Mutating a minibinder against a tRNA methyltransferase

The target is tRNA (guanine-N(7)-)-methyltransferase from Bacillota.

Target sequence: MRGRNKPWADAFIKEHAEYLFDAKKHFQNQTIYLEIGMGKGDFILQSSQYYPHILHLGVEMNKSIFAIALKKIVQNQAKNILLLQVDAAKLNEYLPPSCVDKIFLNFSDPWPKKRYHKRRLVHPNQLAILEQCLKENGQIIVKTDNEELFDFGLDIFKQRGYGILEVDRDYQTIEGDFVSEYEARFRNLHQPIYRCIVQMKKKEEKQDGLNEKANSSS

Starting minibinder: MSADDYDFTPVPRALRDPEARRRLRRRVEAQIRIVEAGEGPDYGGPEEIAAYLRAKRELLDRLDAAD

Backbone model:
Amino acid sequence: MRGRNKPWADAFIKEHAEYLFDAKKHFQNQTIYLEIGMGKGDFILQSSQYYPHILHLGVEMNKSIFAIALKKIVQNQAKNILLLQVDAAKLNEYLPPSCVDKIFLNFSDPWPKKRYHKRRLVHPNQLAILEQCLKENGQIIVKTDNEELFDFGLDIFKQRGYGILEVDRDYQTIEGDFVSEYEARFRNLHQPIYRCIVQMKKKEEKQDGLNEKANSSS
Amino acid sequence: MSADDYDFTPVPRALRDPEARRRLRRRVEAQIRIVEAGEGPDYGGPEEIAAYLRAKRELLDRLDAAD
């Protein structure tokens, strides 16, 4: 039980509250990359070092894992990372609208039970939340070891009118991408990684669709 | 536990193609090994992890039955 065995986490998070994102304090017109489900922080730390002039936001709901990531970030003295310990389903309560340029979904939970499929980050209910925070023409980058989840997400992205920019079913790491401990271990077992890059279309197109339905009722 | 309740993963090609079946088996075994070691992605609480592992083991049973 991860949370049960980390009593130090509450104290550590309070001690380093300067790393907690607060829109009233930290939001400004800048490039923002968001990782949802940052885990232990391997990806976001590497990304922040490679892109030092971009603000990197990390979201992790599990307190114990969040604290582990925070400790790593503090030890590395990262200055362009801010964190949110929140449920991604409530992310629009913490992030201004249209503020994020790219969203990274790295090895997100597949939720294999049908009754929990609504918890998938690529489910339309969750994507609707993410889309509020994503800028016009902003991108979502998905990387996973789970083919079913990958195909589910691609189908949903197509249905919601995203541009599908890249699809790779045996993705090899390229410059500007980074590998977590999990990904490294999975690759060491010679298993393929699926990756796609999709782009959200203009938000006016969604509003036009609603207006067209209202106008057609005559 | 029913496969329809826990396994959303489609396996039609793996049921017909022994090479695809072998590749999927290795992938699922790798996923189970890493998650059982506590080194998988952070998938919710213990009930969610247990449901994930049950779904993956049921998938392995289906692959074995296709042999």

All structures and binding outcomes here were computed, and none was measured.

1. Glutamine in place of the binder's Glu39 was predicted to be helpful relative to the starting design. In this loop, glutamate had lain against the target's Arg185 and formed a salt bridge with it. Glutamine, with the same reach but no charge, stayed there and made a hydrogen bond instead, which suggests the charge was dispensable. This variant became the reference, the best design so far and the base for further mutations.

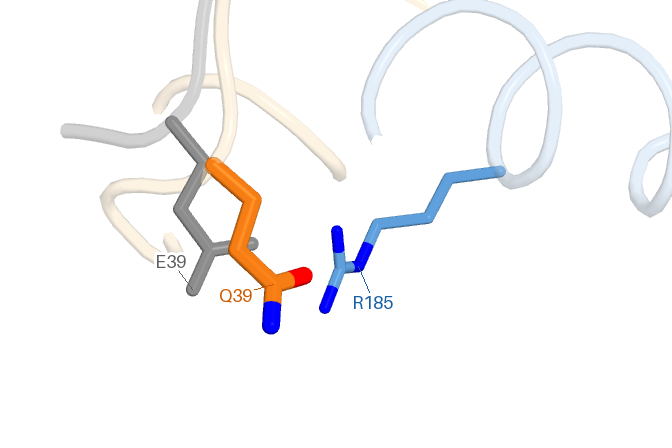
Gln39 replacing Glu39 near Arg185, with the old side chain gray, the new one orange and target residues blue. Here and below, any dashes link polar atoms that lie close in one sampled model; the text counts only contacts that most of the models share.

2. With arginine in place of Tyr6, the binder underperformed the reference badly in silico. The tyrosine, in helix 1, had only grazed the target's Lys114, and the variant could not be placed reliably on the target. Repulsion from that lysine is conceivable, but so faint a contact explains little. Tyr6 stayed.

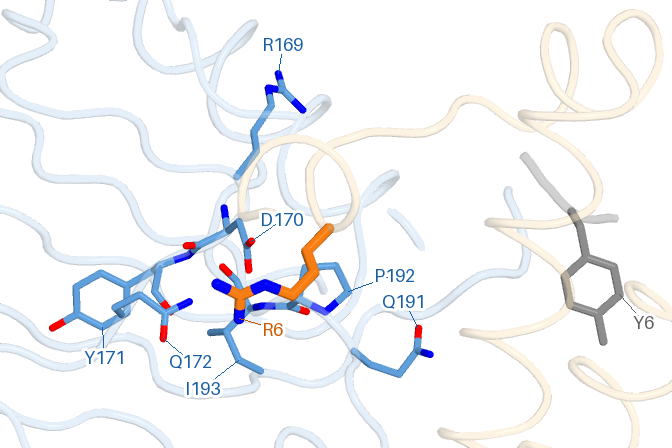
Arg6 replacing Tyr6, overlaid on the earlier pose, with target residues including Asp170, Tyr171 and Gln191.

3. Lysine in place of Ala30 was predicted to be very harmful. This helix 3 alanine had nestled against the target's Phe186, Leu189 and Gln191, and with lysine no dependable binding mode emerged. A long, charged side chain probably could not fit a snug, largely hydrophobic spot suited to a methyl group. The mutation was dropped.

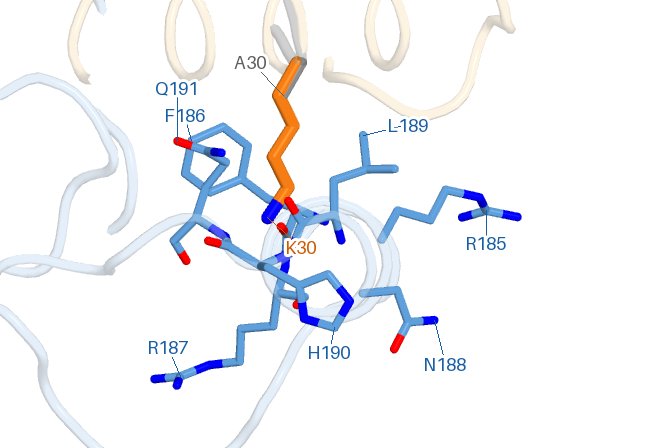
Lys30 replacing Ala30, overlaid on the earlier pose, near the target's Phe186, Leu189 and Gln191.

4. The next variant, with lysine in place of Gln31, underperformed by a wide margin in silico and was discarded. From helix 3, glutamine had hydrogen-bonded to both the side chain and the backbone of the target's Asp145 while resting on Phe186. Lysine might seem a natural partner for aspartate, yet the variant's position was uncertain. Its amine presumably could not reproduce the amide's bonding geometry.

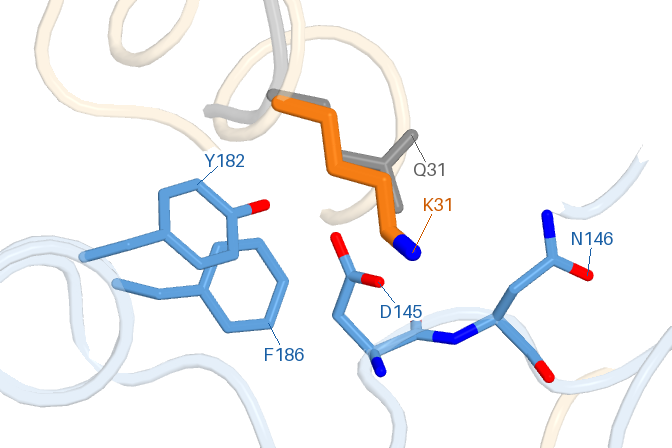
Lys31 replacing Gln31, overlaid on the earlier pose, among the target's Asp145, Asn146, Tyr182 and Phe186.

5. Leucine in place of Gln31 was also predicted to be severely harmful, and no trustworthy complex was obtained. Leucine could in principle suit the target's Phe186, but its side chain cannot hydrogen-bond to Asp145. Together with the lysine result, this suggests that neither charge nor hydrophobicity alone substitutes for the amide. Gln31 was retained.

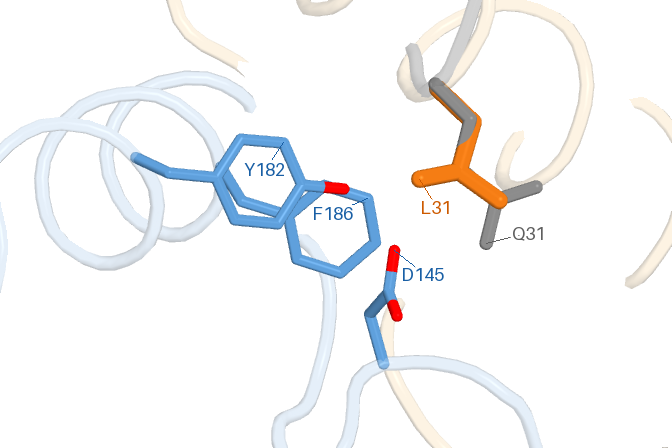
Leu31 replacing Gln31, overlaid on the earlier pose, beside the target's Asp145, Tyr182 and Phe186.

6. Putting methionine in place of Ala55 made the binder underperform sharply in silico. The alanine, in helix 4, had sat against the target's Pro112, whereas the variant had no convincing placement. Both side chains are nonpolar, so size is the likelier problem: methionine may have held the helix away from the target loop. Alanine stayed.

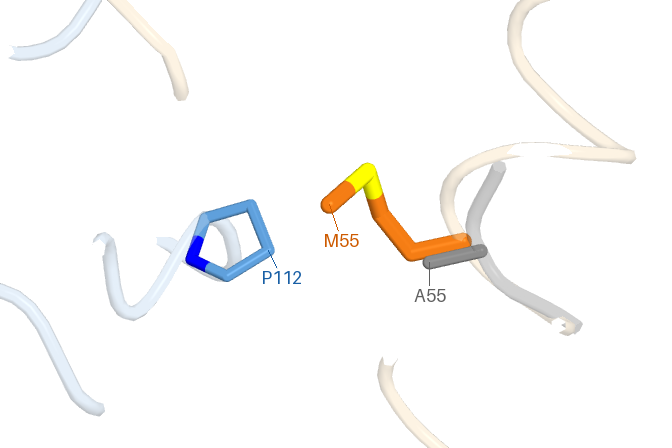
Met55 replacing Ala55 near the target's Pro112.

7. Isoleucine in place of Pro10 was predicted to be helpful. The proline, in helix 2, had touched the target's Glu148. Isoleucine made no consistent contact in this model, but the binder's Phe8 now met the target's Pro112. The benefit may therefore have been indirect, with the removal of proline's backbone constraint letting the neighboring loop settle differently. This became the reference.

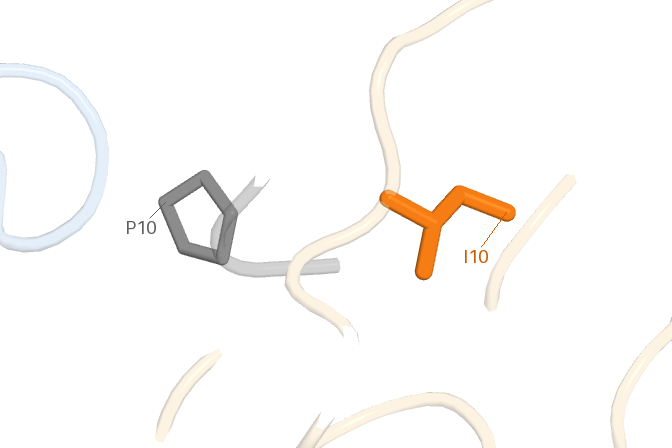
Ile10 replacing Pro10, with the old binder overlaid on the new pose and no target residue close enough to draw.

8. A variant combining proline in place of Thr9, tyrosine in place of Arg26 and arginine in place of Glu58 underperformed in silico. Thr9, in a loop, had hydrogen-bonded to the target's His117 and, backbone to backbone, to Pro112. Proline lacks the hydroxyl and backbone NH for this and merely brushed Pro112 and Glu148. Position 26 in helix 3 stayed marginal to the target's Gln191, while Arg58 in helix 4 gave up glutamate's salt bridge to the target's Lys113.

Elsewhere, the binder's Asp5 paired with Arg115 and its Arg27 reached Pro192, but its Tyr43 lost a hydrogen bond to the Phe107 backbone and its Ala55 left Pro112. The lost polar bonds are plausible causes, though no single mutation can be blamed. None was kept.

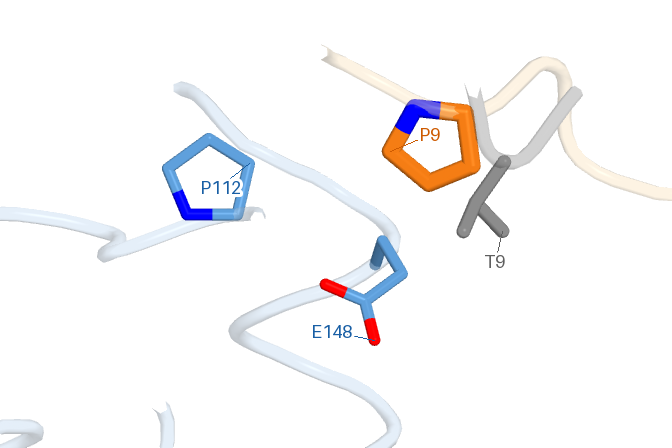
Pro9 replacing Thr9 near the target's Pro112 and Glu148, with the old binder overlaid on the new pose.

9. Arginine in place of Tyr6, now on the reference carrying Ile10, was again predicted to be very harmful. Neither side chain engaged the target consistently, although a salt bridge between the binder's Arg13 and the target's Glu147 disappeared. That hints at a shift in the binder's N-terminal region without accounting for so large a drop. The reference was unchanged.

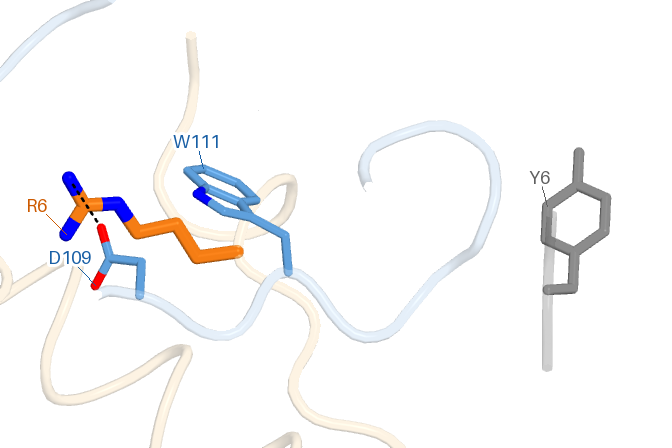
Arg6 replacing Tyr6 near the target's Asp109 and Trp111, with the old binder overlaid on the new pose.

10. With leucine in place of Pro46, the design underperformed in silico. This helix 4 proline had rested on the target's Arg4, and leucine found no lasting partner. The binder's Asp5, Asp7 and Glu48 gained contacts with Lys113, Glu148 and Trp111, respectively. However, its Phe8 left Pro112, and its Tyr43 lost both Ser108 and the hydrogen bond to the Phe107 backbone. Proline, which was retained, may have helped shape the start of the helix and the preceding loop.

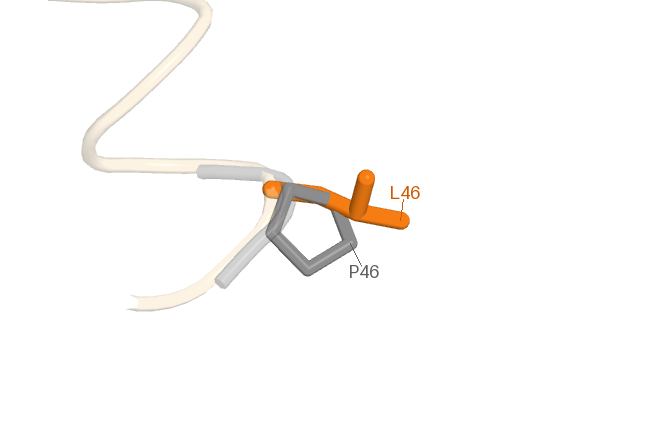
Leu46 replacing Pro46, with the old binder overlaid on the new pose and no target residue within drawing range.

11. Histidine in place of Gln39 was predicted to be harmless, with no clear gain. It still leaned on the target's Arg185 but hydrogen-bonded to Glu181 instead. The binder's Phe8 and Tyr52 lost touch with the target's Pro112 and Pro110, respectively. Position 39 apparently tolerated another polar, mostly uncharged side chain, but the reference kept glutamine.

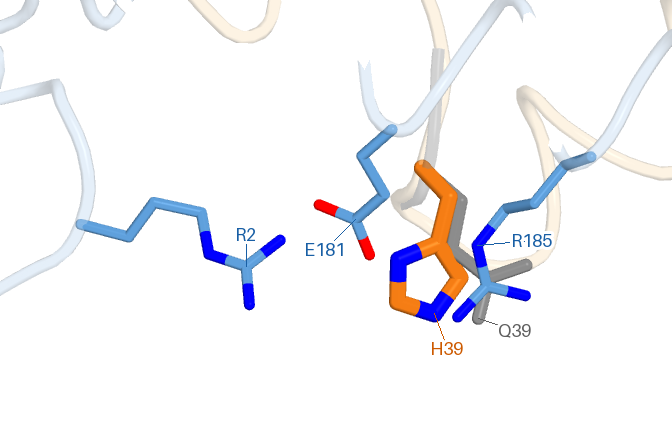
His39 replacing Gln39, with the target's Arg2, Glu181 and Arg185.

12. Arginine in place of Tyr6, leucine in place of Ile32 and glutamate in place of Asp42 together outperformed the reference in silico. Positions 6 and 32, the latter in helix 3, had no persistent target contact before or after. In the loop, Glu42 preserved aspartate's contacts with the target's Gly39, Lys40 and Ile65, including the Lys40 salt bridge, but not the hydrogen bond to that lysine's backbone.

The binder's Gly44 gained a backbone hydrogen bond to Asn62 and its Glu48 met Trp111, while its Arg13 and Tyr43 lost their bonds to Glu147 and Phe107. The longer glutamate may have let the loop reseat, but the credit cannot be divided. All three mutations were carried forward, including the arginine that had fared so poorly alone.

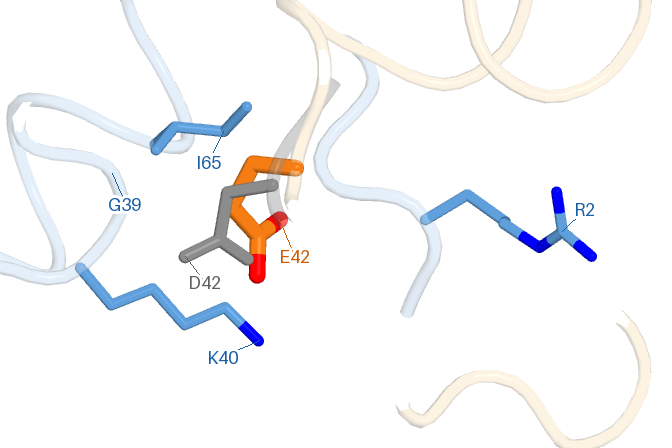
Glu42 replacing Asp42, with the target's Arg2, Gly39, Lys40 and Ile65.

13. Glutamine in place of Lys56 was predicted to be helpful and gave a new reference. In helix 4, lysine had only skimmed the target's Pro112 and Asn146, and glutamine skimmed just Pro112. The binder's Arg27 also lost contact with Phe186, and its Ala30 with Gln191, so the contacts do not explain the gain. One possibility is that removing a positive charge eased repulsion from the target's basic Lys113 to Arg115 stretch.

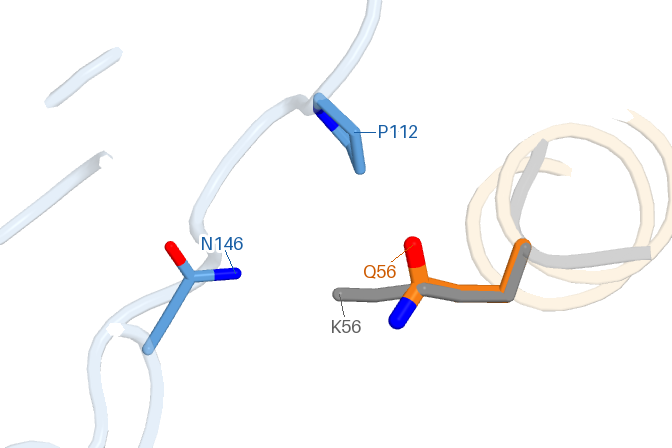
Gln56 replacing Lys56 near the target's Pro112 and Asn146.

14. Aspartate in place of Gln39, histidine in place of Pro46 and tryptophan in place of Ala51 were jointly predicted to be highly harmful, and the binder's placement became unreliable. Gln39 had hydrogen-bonded to the target's Arg185. In helix 4, Pro46 had lightly touched the target's Arg2 and Asn62, and Ala51 its Trp111. A shorter reach at 39, the loss of proline or crowding by tryptophan could each have contributed. The set was discarded.

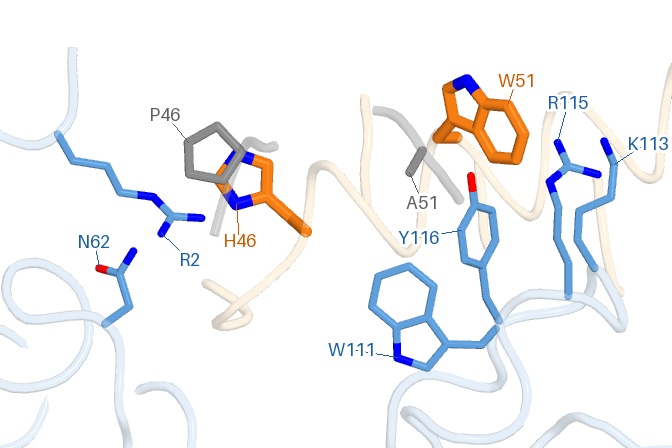
His46 and Trp51 replacing Pro46 and Ala51, overlaid on the earlier pose, with target residues including Arg2, Asn62 and Trp111.

15. A variant with alanine in place of Arg27, glycine in place of Glu47 and alanine in place of Glu58 underperformed drastically in silico, yielding no credible complex. From helix 3, Arg27 had lain along the target's Pro192 and Tyr194, hydrogen-bonding to Tyr194 and the backbones of Asp145 and Pro192. Glu58 had paired with the target's Lys113, while Glu47 scarcely reached its Arg2. Alanine cannot supply those polar bonds, and glycine may have loosened helix 4, but the effects were not separated. None was adopted.

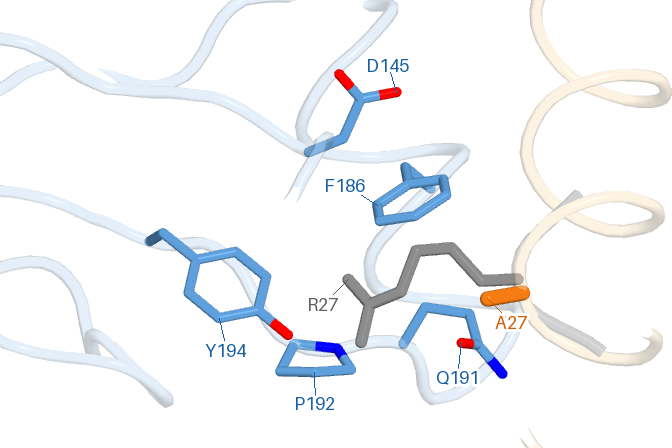
Ala27 replacing Arg27, overlaid on the earlier pose, with target residues including Asp145, Pro192 and Tyr194.

The best design overall was variant 13, carrying Arg6, Ile10, Leu32, Gln39, Glu42 and Gln56. It far outperformed the start in silico, and its interface was predicted with confidence.

Final minibinder: MSADDRDFTIVPRALRDPEARRRLRRRVEAQLRIVEAGQGPEYGGPEEIAAYLRAQRELLDRLDAAD

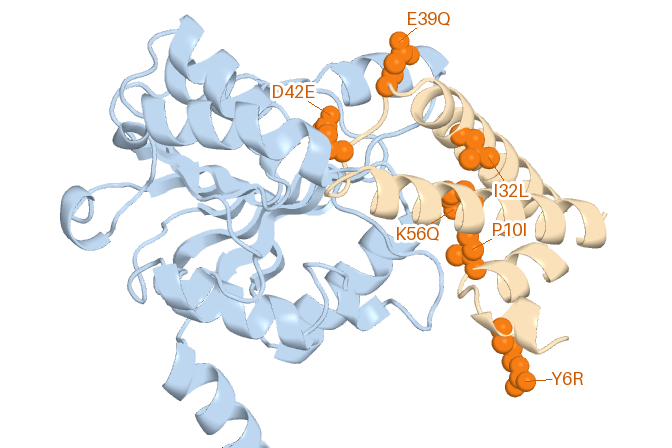
The final complex, with the target pale blue, the binder pale orange and the mutated side chains as orange spheres.

Against this target, the predictions favor a small residue at binder position 30 beside the target's Phe186 and Leu189, glutamine at 31 for Asp145, and alanine at 55 against Pro112. Arg27 and the hydrophobic Ile34 completed the helix 3 face, though Arg27 was changed only in combination and Ile34 never. Position 39 did best with glutamine or histidine beside the target's Arg185.

The final model also paired binder acids with target bases: Asp7 with Lys113 and Arg115, Glu42 with Lys40, and Glu58 with Lys113. The binder's aromatic Phe8, Tyr43 and Tyr52 covered the target loop from Ser108 to Lys113, although they were never varied. Single mutations further favored proline at 46, isoleucine over proline at 10, and glutamine over lysine at 56. The predictions argue against long side chains at 30 or 55, replacing the amide at 31, and introducing arginine at 6 on its own.